Target, a putative CBS-domain signal transduction protein from Methanohalophilus (possibly one domain of it): MFSEREPDKGRLSKEEVYSDLDEKCSRIFVKDIMKTRPVTIKGDDSVERVLEVFNENQFHTYPVVEKNGNFLGIIDQNIILQLLLTHRAPRLDHTHLMAVKSLSESARGIMIPHPVTIPPEMDLCEVAEIMIKHKVERFCVVDNDKLAGIICKPDVIKAIYSLRG

Starting nanobody: QVQLQESGGGLVQAGGSLRLSCAASGTTLSIYKMGWYRQAPGKQREWVAGITVLGRTKYADFVKGRFTISRDNAKNTVFLQMNSLKPEDTAVYYCNRFNLATLEATGPWGKGTQVTVSS

Computed backbone of the complex, before any changes:
Amino acid sequence: MFSEREPDKGRLSKEEVYSDLDEKCSRIFVKDIMKTRPVTIKGDDSVERVLEVFNENQFHTYPVVEKNGNFLGIIDQNIILQLLLTHRAPRLDHTHLMAVKSLSESARGIMIPHPVTIPPEMDLCEVAEIMIKHKVERFCVVDNDKLAGIICKPDVIKAIYSLRG
Amino acid sequence: QVQLQESGGGLVQAGGSLRLSCAASGTTLSIYKMGWYRQAPGKQREWVAGITVLGRTKYADFVKGRFTISRDNAKNTVFLQMNSLKPEDTAVYYCNRFNLATLEATGPWGKGTQVTVSS
Repeated sequence: MFSEREPDKGRLSKEEVYSDLDEKCSRIFVKDIMKTRPVTIKGDDSVERVLEVFNENQFHTYPVVEKNGNFLGIIDQNIILQLLLTHRAPRLDHTHLMAVKSLSESARGIMIPHPVTIPPEMDLCEVAEIMIKHKVERFCVVDNDKLAGIICKPDVIKAIYSLRG
Repeated sequence: QVQLQESGGGLVQAGGSLRLSCAASGTTLSIYKMGWYRQAPGKQREWVAGITVLGRTKYADFVKGRFTISRDNAKNTVFLQMNSLKPEDTAVYYCNRFNLATLEATGPWGKGTQVTVSS
């Protein structure tokens, strides 16, 4: 899978071949391998609390949820770096920085609100292919607007590796 | 709410070609395996072709070499190019998400598009 070229759309000269692995990984679903209790950020959390979560934990991306579990979005390390770099130069953009802080003082205000998410019944092959195509390390798993879990590329790799034996 | 709309069918003489389209609203097709199915009068719906997220394709034995499945993620659309059509290809054609291991559709059905091939 990782060494295969992407197919050229509209060409009939090459046949893409499904493997025994494709069949096996189509029988395993995201809900079977996802982490169901990920570290989350609440929508109303302060930016300072968000920074603490990133400092205290090892993940690069965190889901943002409401207290009832409704999925709101994600915060990634790029957002954190932007906040830190902007905050370190307040004098040149003090009025702009203060307006941004005034408008975006909570996790909800700084998050990415519409990330790509996947349903819990998506199969392992589909997750692997999406992670490859979109260069995504991790997906939030959402079921009826609620965060059901998170699935990370290492978990997918481990699951696919296990199907080889 | 997920809705699939198939189009591009019609009446064509044997040996002719048609290009079917499947457009979606309420969902993003690019994250799913997509397939085409067909149903002739009095017969069960059968899987025709499938395409994965990375664009890998598989075809039922009866259509391999004559049909090509493709996708355009920017248009949220899946296609079936049908060449060298035969009267036995006459059917209503449907698109859907599917599971590769079972070949079963996993989403809601659209209305389909009629393909009629005259001799």

The site is mostly helical and rich in charge. Target D22, E23, D123, E126 and E129 supply acidic groups, while Y18, M122, I130 and I132 offer nonpolar surface. The nanobody meets it with CDR1 residues 31 to 33, CDR2 residues 52 to 54 and 56, and CDR3 residues 99 to 101, numbered sequentially along the chain. All structures and binding effects here are computed, and none is measured. Each round mutates the parent sequence, meaning the best design so far.

## Round 1: A101H

A101H underperforms the parent sequence in silico and is dropped. The binder's A101 rests against target E23 and R27, whereas the histidine variant has no reliable docked structure. An imidazole ring may be too bulky for a spot that suits a methyl group.

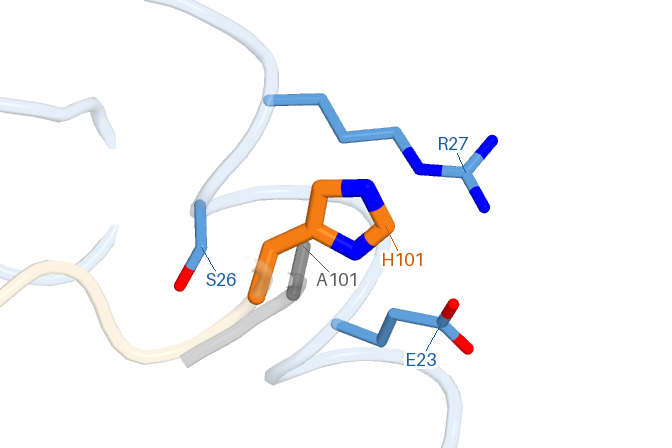
A101H near target E23, S26 and R27, with the old side chain gray, the new one orange and target residues blue. Throughout, dashed lines are the polar contacts of just the one model drawn; the text follows the consensus of the predictions, so the two can differ.

## Round 2: I31L

I31L outperforms in silico and is carried forward. Isoleucine at this CDR1 position touches target M122 and I130. Leucine keeps I130 and trades M122 for V116, while the binder repositions and its Y32 picks up target P119. Moving the branch one carbon away from the backbone probably fits this hydrophobic patch better.

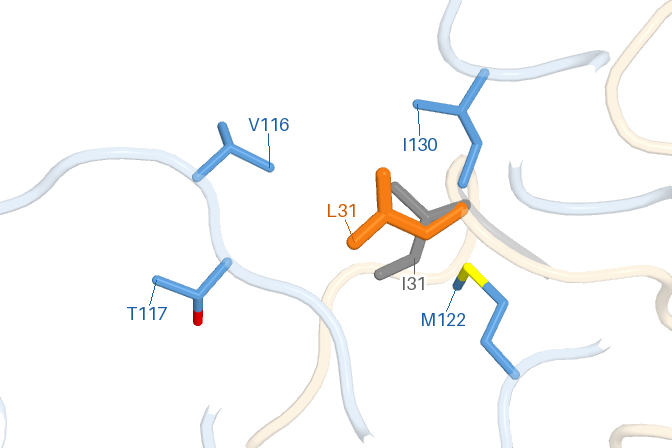
I31L with target V116, T117, M122 and I130.

## Round 3: L54N and N99D

Together, L54N and N99D underperform heavily in silico, and neither is kept. In the parent sequence, L54 lies against target E129, I132 and K133, and N99 hydrogen bonds to the backbone of target S26. The variant cannot be placed with confidence. Losing nonpolar bulk and adding an acid near an acidic surface could both hurt, but the effects cannot be separated.

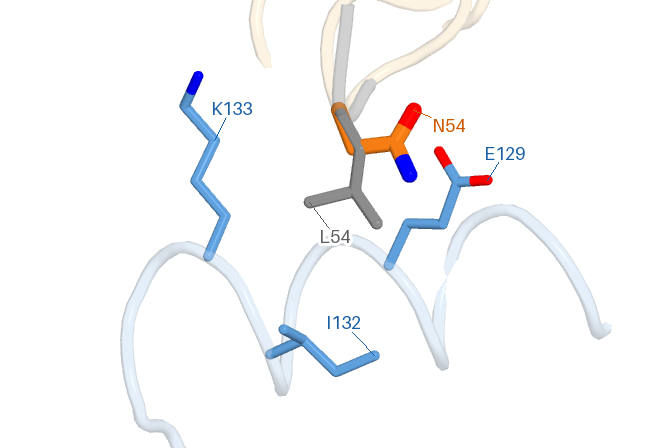
L54N, laid onto the earlier design's pose, with target E129, I132 and K133.

## Round 4: L54T

On its own, L54T underperforms in silico, so leucine stays. Threonine retains the backbone hydrogen bond and packing with target E129, and even adds a hydrogen bond to it. However, it no longer reaches target I132 or K133, and binder Y32 loses target P119. The polar gain apparently does not repay the lost packing.

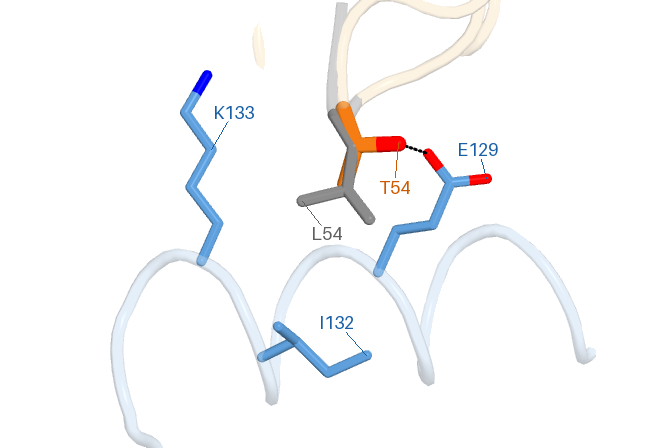
L54T beside target E129, I132 and K133.

## Round 5: Y32R and K58H

The combination of Y32R and K58H outperforms in silico and becomes the parent sequence. Arginine 32 gives up tyrosine's contact with target P119, keeps M122 and forms a salt bridge with E126. In CDR2, H58 leans on target Y18, where lysine had no stable partner.

The binding orientation also changes, with binder K33 gaining a hydrogen bond to target S26 and L31 losing target V116. A new positive charge suits this acidic stretch, but either mutation could be responsible for the gain.

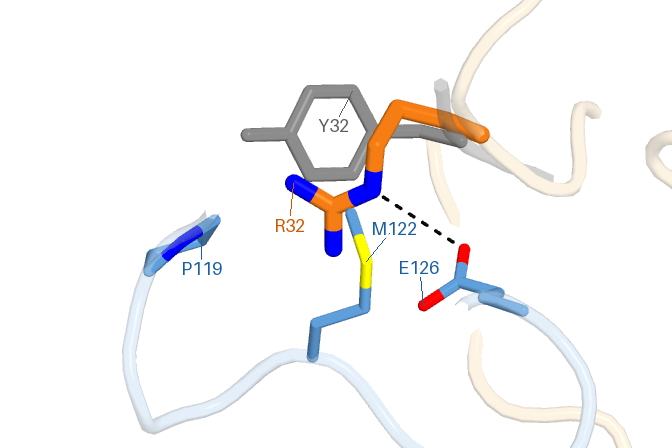
Y32R with target P119, M122 and E126.

## Round 6: K33N and L103I

K33N with L103I underperforms by a wide margin in silico and is discarded. Binder K33 forms a salt bridge with target D123, hydrogen bonds to S26, and meets E126 through both packing and a backbone hydrogen bond. L103 has no lasting target contact. No dependable complex emerges for the variant. The short, neutral asparagine is the likelier cause, although this pair does not isolate it.

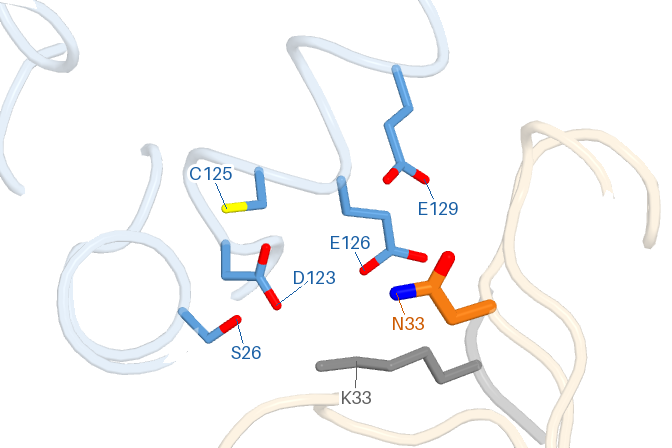
K33N among target S26, D123, C125, E126 and E129.

## Round 7: R32H and N99S

In silico, R32H plus N99S underperforms severely, leaving the parent sequence unchanged. The variant has no trustworthy pose to inspect. A mostly neutral histidine would be a poor substitute in the salt bridge from R32 to target E126, and serine may be too short to reach the target S26 backbone as N99 does. Either change could matter.

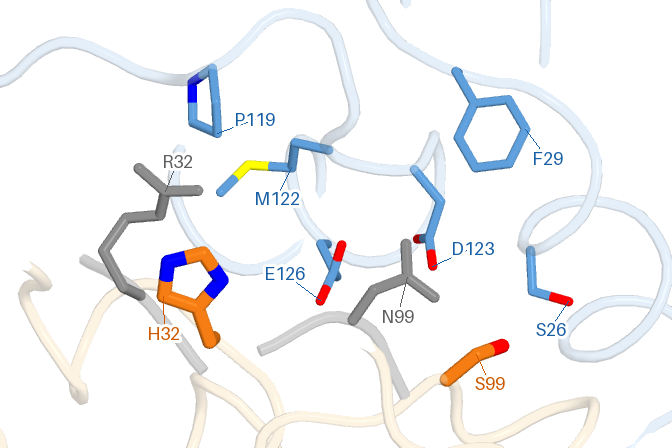
R32H and N99S with target S26, F29, P119, M122, D123 and E126.

## Round 8: L54T

Tried on the parent sequence that now carries R32 and H58, L54T underperforms sharply in silico and is again dropped. Leucine still spans target E129, I132 and K133, but this time the threonine variant does not dock convincingly. Both backgrounds point to a need for leucine's nonpolar reach, though the contacts do not explain why the penalty is larger here.

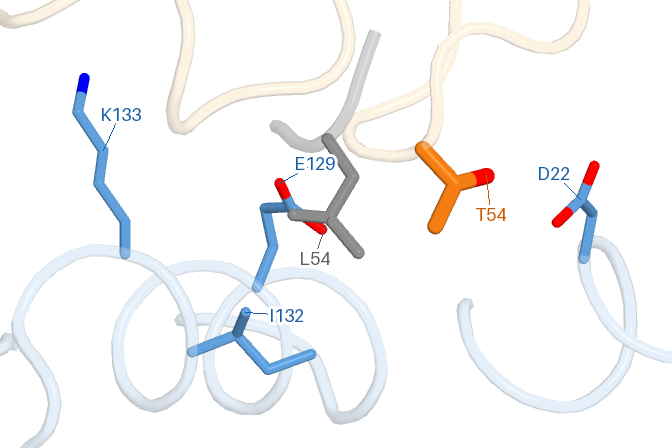
L54T near target D22, E129, I132 and K133.

## Round 9: L31V

L31V underperforms in silico and is not retained. Valine touches target I130 just as leucine does, but over in CDR2, binder L54 loses its contact with target K133. A shorter side chain branched at the beta carbon may seat the loops less well, consistent with the earlier preference for leucine over isoleucine.

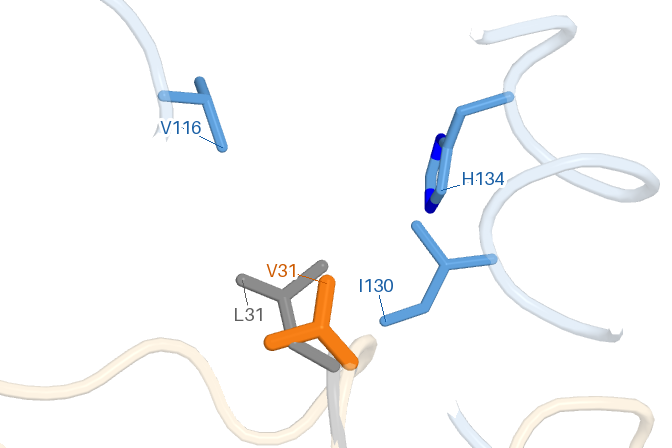
L31V with target V116, I130 and H134.

## Round 10: L54T and L100I

Pairing L54T with L100I gives a variant that underperforms greatly in silico, and both are discarded. The parent's L54 covers target E129, I132 and K133, and its L100 rests on target D22. The variant's placement is too uncertain to read. Since L54T alone does similar damage in this background, the result says little about isoleucine at 100.

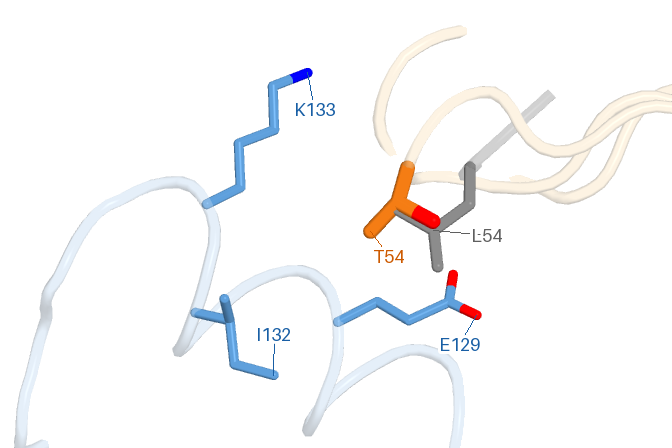
L54T against target E129, I132 and K133.

## Round 11: R56Y

R56Y underperforms in silico, so arginine remains. From CDR2, R56 forms salt bridges to target D22 and E129, linking distant parts of the target chain. Tyrosine finds no steady partner, and the binder moves. A neutral aromatic ring presumably cannot replace a charged group between these carboxylates.

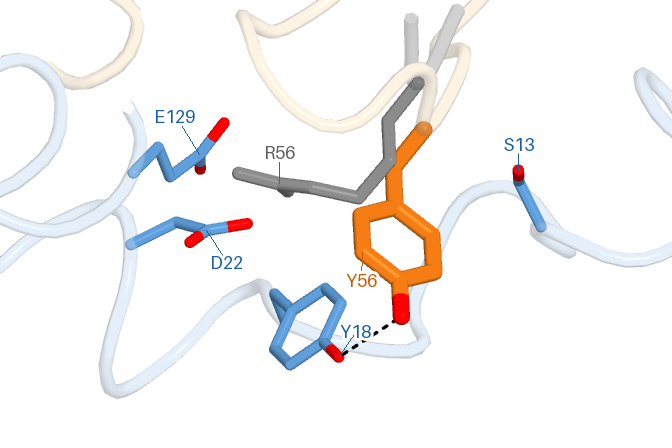
R56Y with target S13, Y18, D22 and E129.

## Round 12: K33R

K33R outperforms in silico and joins the parent sequence. Arginine preserves the salt bridge to target D123, along with the packing and backbone hydrogen bond at E126. The hydrogen bond to target S26 disappears, while binder S30 gains a backbone hydrogen bond with target H134. The longer side chain may hold the same charge pairing while letting CDR1 settle more favorably.

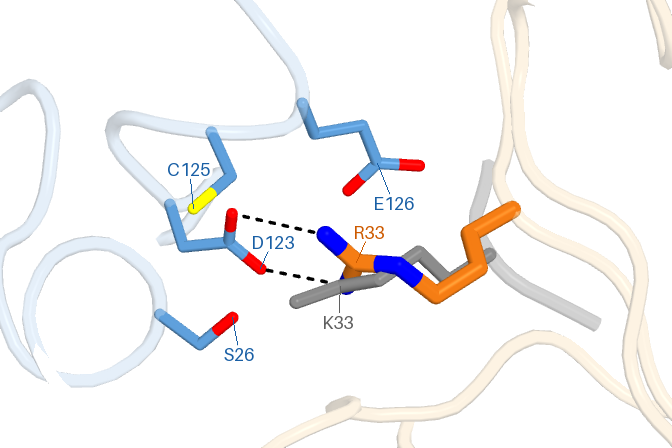
K33R with target S26, D123, C125 and E126.

## Round 13: L31I and L100N

Combined, L31I and L100N underperform in silico and are left behind. Binder L31 now touches target I130 and H134, but isoleucine reaches only I130. In CDR3, asparagine at 100 contacts target Y18 in place of D22. The result agrees with round 2 on position 31, though L100N may contribute too.

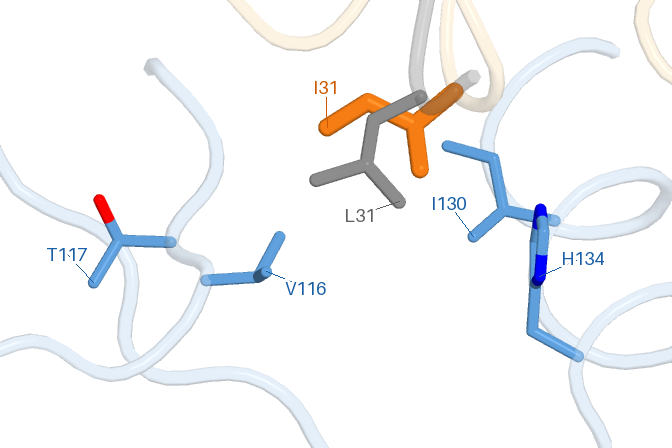
L31I with target V116, T117, I130 and H134.

## Round 14: T28D

With T28D the design outperforms in silico, and the mutation is kept. Neither threonine nor aspartate at this CDR1 position makes a stable target contact, but binder L31 regains target V116. An indirect effect on loop shape is plausible, although the contacts do not establish a mechanism.

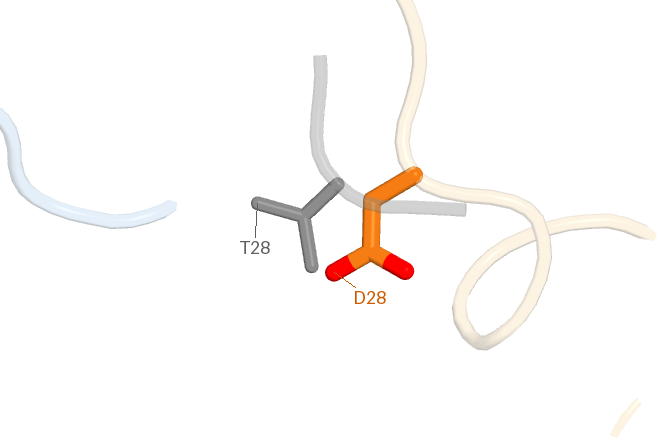
T28D, with no target residue close enough to be drawn.

## Round 15: L31M

L31M performs on a par with the parent sequence in silico, so leucine is retained. Methionine keeps target V116 and I130 and exchanges H134 for F139 as the pose adjusts. Like leucine, it is hydrophobic and unbranched at the beta carbon, which may be what this patch favors.

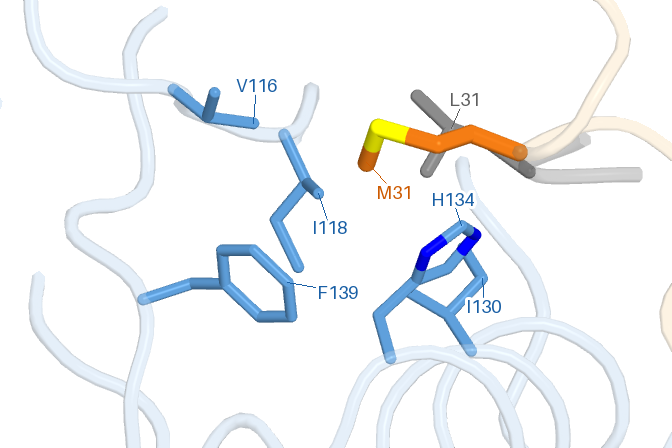
L31M among target V116, I118, I130, H134 and F139.

## Round 16: L100P and A105V

The CDR3 pair L100P and A105V underperforms badly in silico and is dropped. In the current parent sequence, L100 lies against target Y18 and D22, whereas proline touches S26 instead. The binder shifts, and its R32 loses target M122. Position 105 has no consistent contact either way. Proline's rigid backbone could distort the loop, but an effect of valine cannot be excluded.

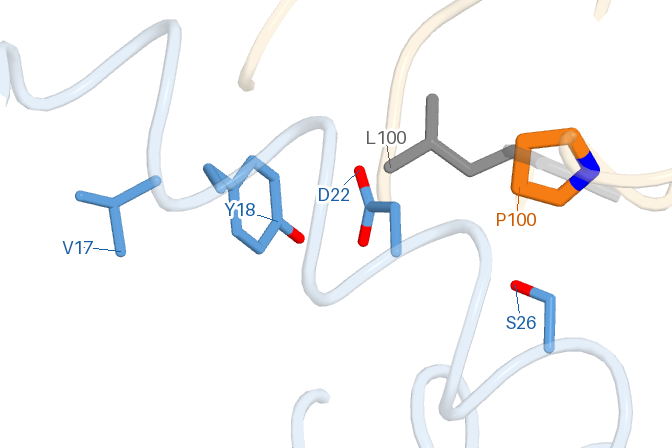
L100P with target V17, Y18, D22 and S26.

## Round 17: R56N

R56N underperforms by a large margin in silico and is not carried forward. Asparagine loses the salt bridges to target D22 and E129, and the pose changes. The hydrogen bonds from binder T52 and the L54 backbone to E129 also go, as does the L31 contact with target V116. Binder R33 picks up a salt bridge to E129, evidently without compensating. R56 seems to hold the surrounding CDR2 contacts in register.

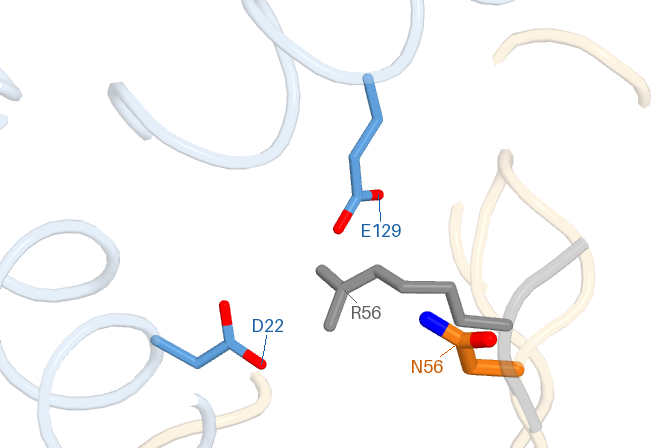
R56N facing target D22 and E129.

## Round 18: R56K

R56K underperforms in silico, and the parent sequence stands. Despite its positive charge, lysine holds neither target D22 nor E129. The binder moves, and T52 and the L54 backbone again lose their hydrogen bonds to target E129. Taken with the tyrosine and asparagine results, this suggests that the site needs the reach and broad hydrogen bonding face of arginine's guanidinium group.

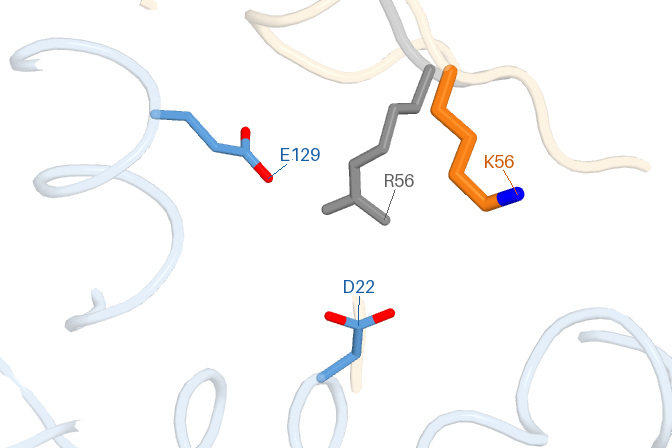
R56K facing target D22 and E129.

## The final design and what the site favors

The best design overall comes from round 14 and carries T28D, I31L, Y32R, K33R and K58H. It far outperforms the starting nanobody in silico, and its interface is predicted with confidence.

Final sequence: QVQLQESGGGLVQAGGSLRLSCAASGTDLSLRRMGWYRQAPGKQREWVAGITVLGRTHYADFVKGRFTISRDNAKNTVFLQMNSLKPEDTAVYYCNRFNLATLEATGPWGKGTQVTVSS

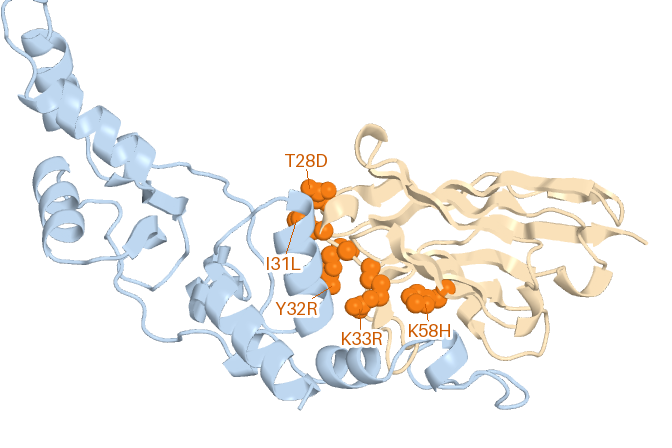
The whole final complex, with the target pale blue, the binder pale orange and side chains that differ from the start as orange spheres.

The predictions favor arginines facing the target's acidic residues: binder R32 at E126, R33 at D123, and R56 between D22 and E129. Target E129 is also the hub for hydrogen bonds from binder T52 and the backbones of V53 and L54.

Around these charges, the models prefer hydrophobic side chains with enough reach. Binder position 31 takes leucine or methionine against target V116 and I130, and position 54 favors leucine against I132 and K133. In CDR3, L100 covers target Y18 and D22, N99 bonds to the S26 backbone, and a small A101 fits beside E23 and R27, though 99 and 100 are only tested in pairs. Binder H58 on target V17, framework W47 on L12 and the S30 backbone at H134 complete the modelled interface, while D28 appears to help indirectly.

The predictions argue against beta-branched residues at binder positions 31 and 54, histidine at 101, and replacing R56, even with lysine. With less certainty, because the mutations come in pairs, they also disfavor removing the positive charge at 32 or 33 and placing proline at 100.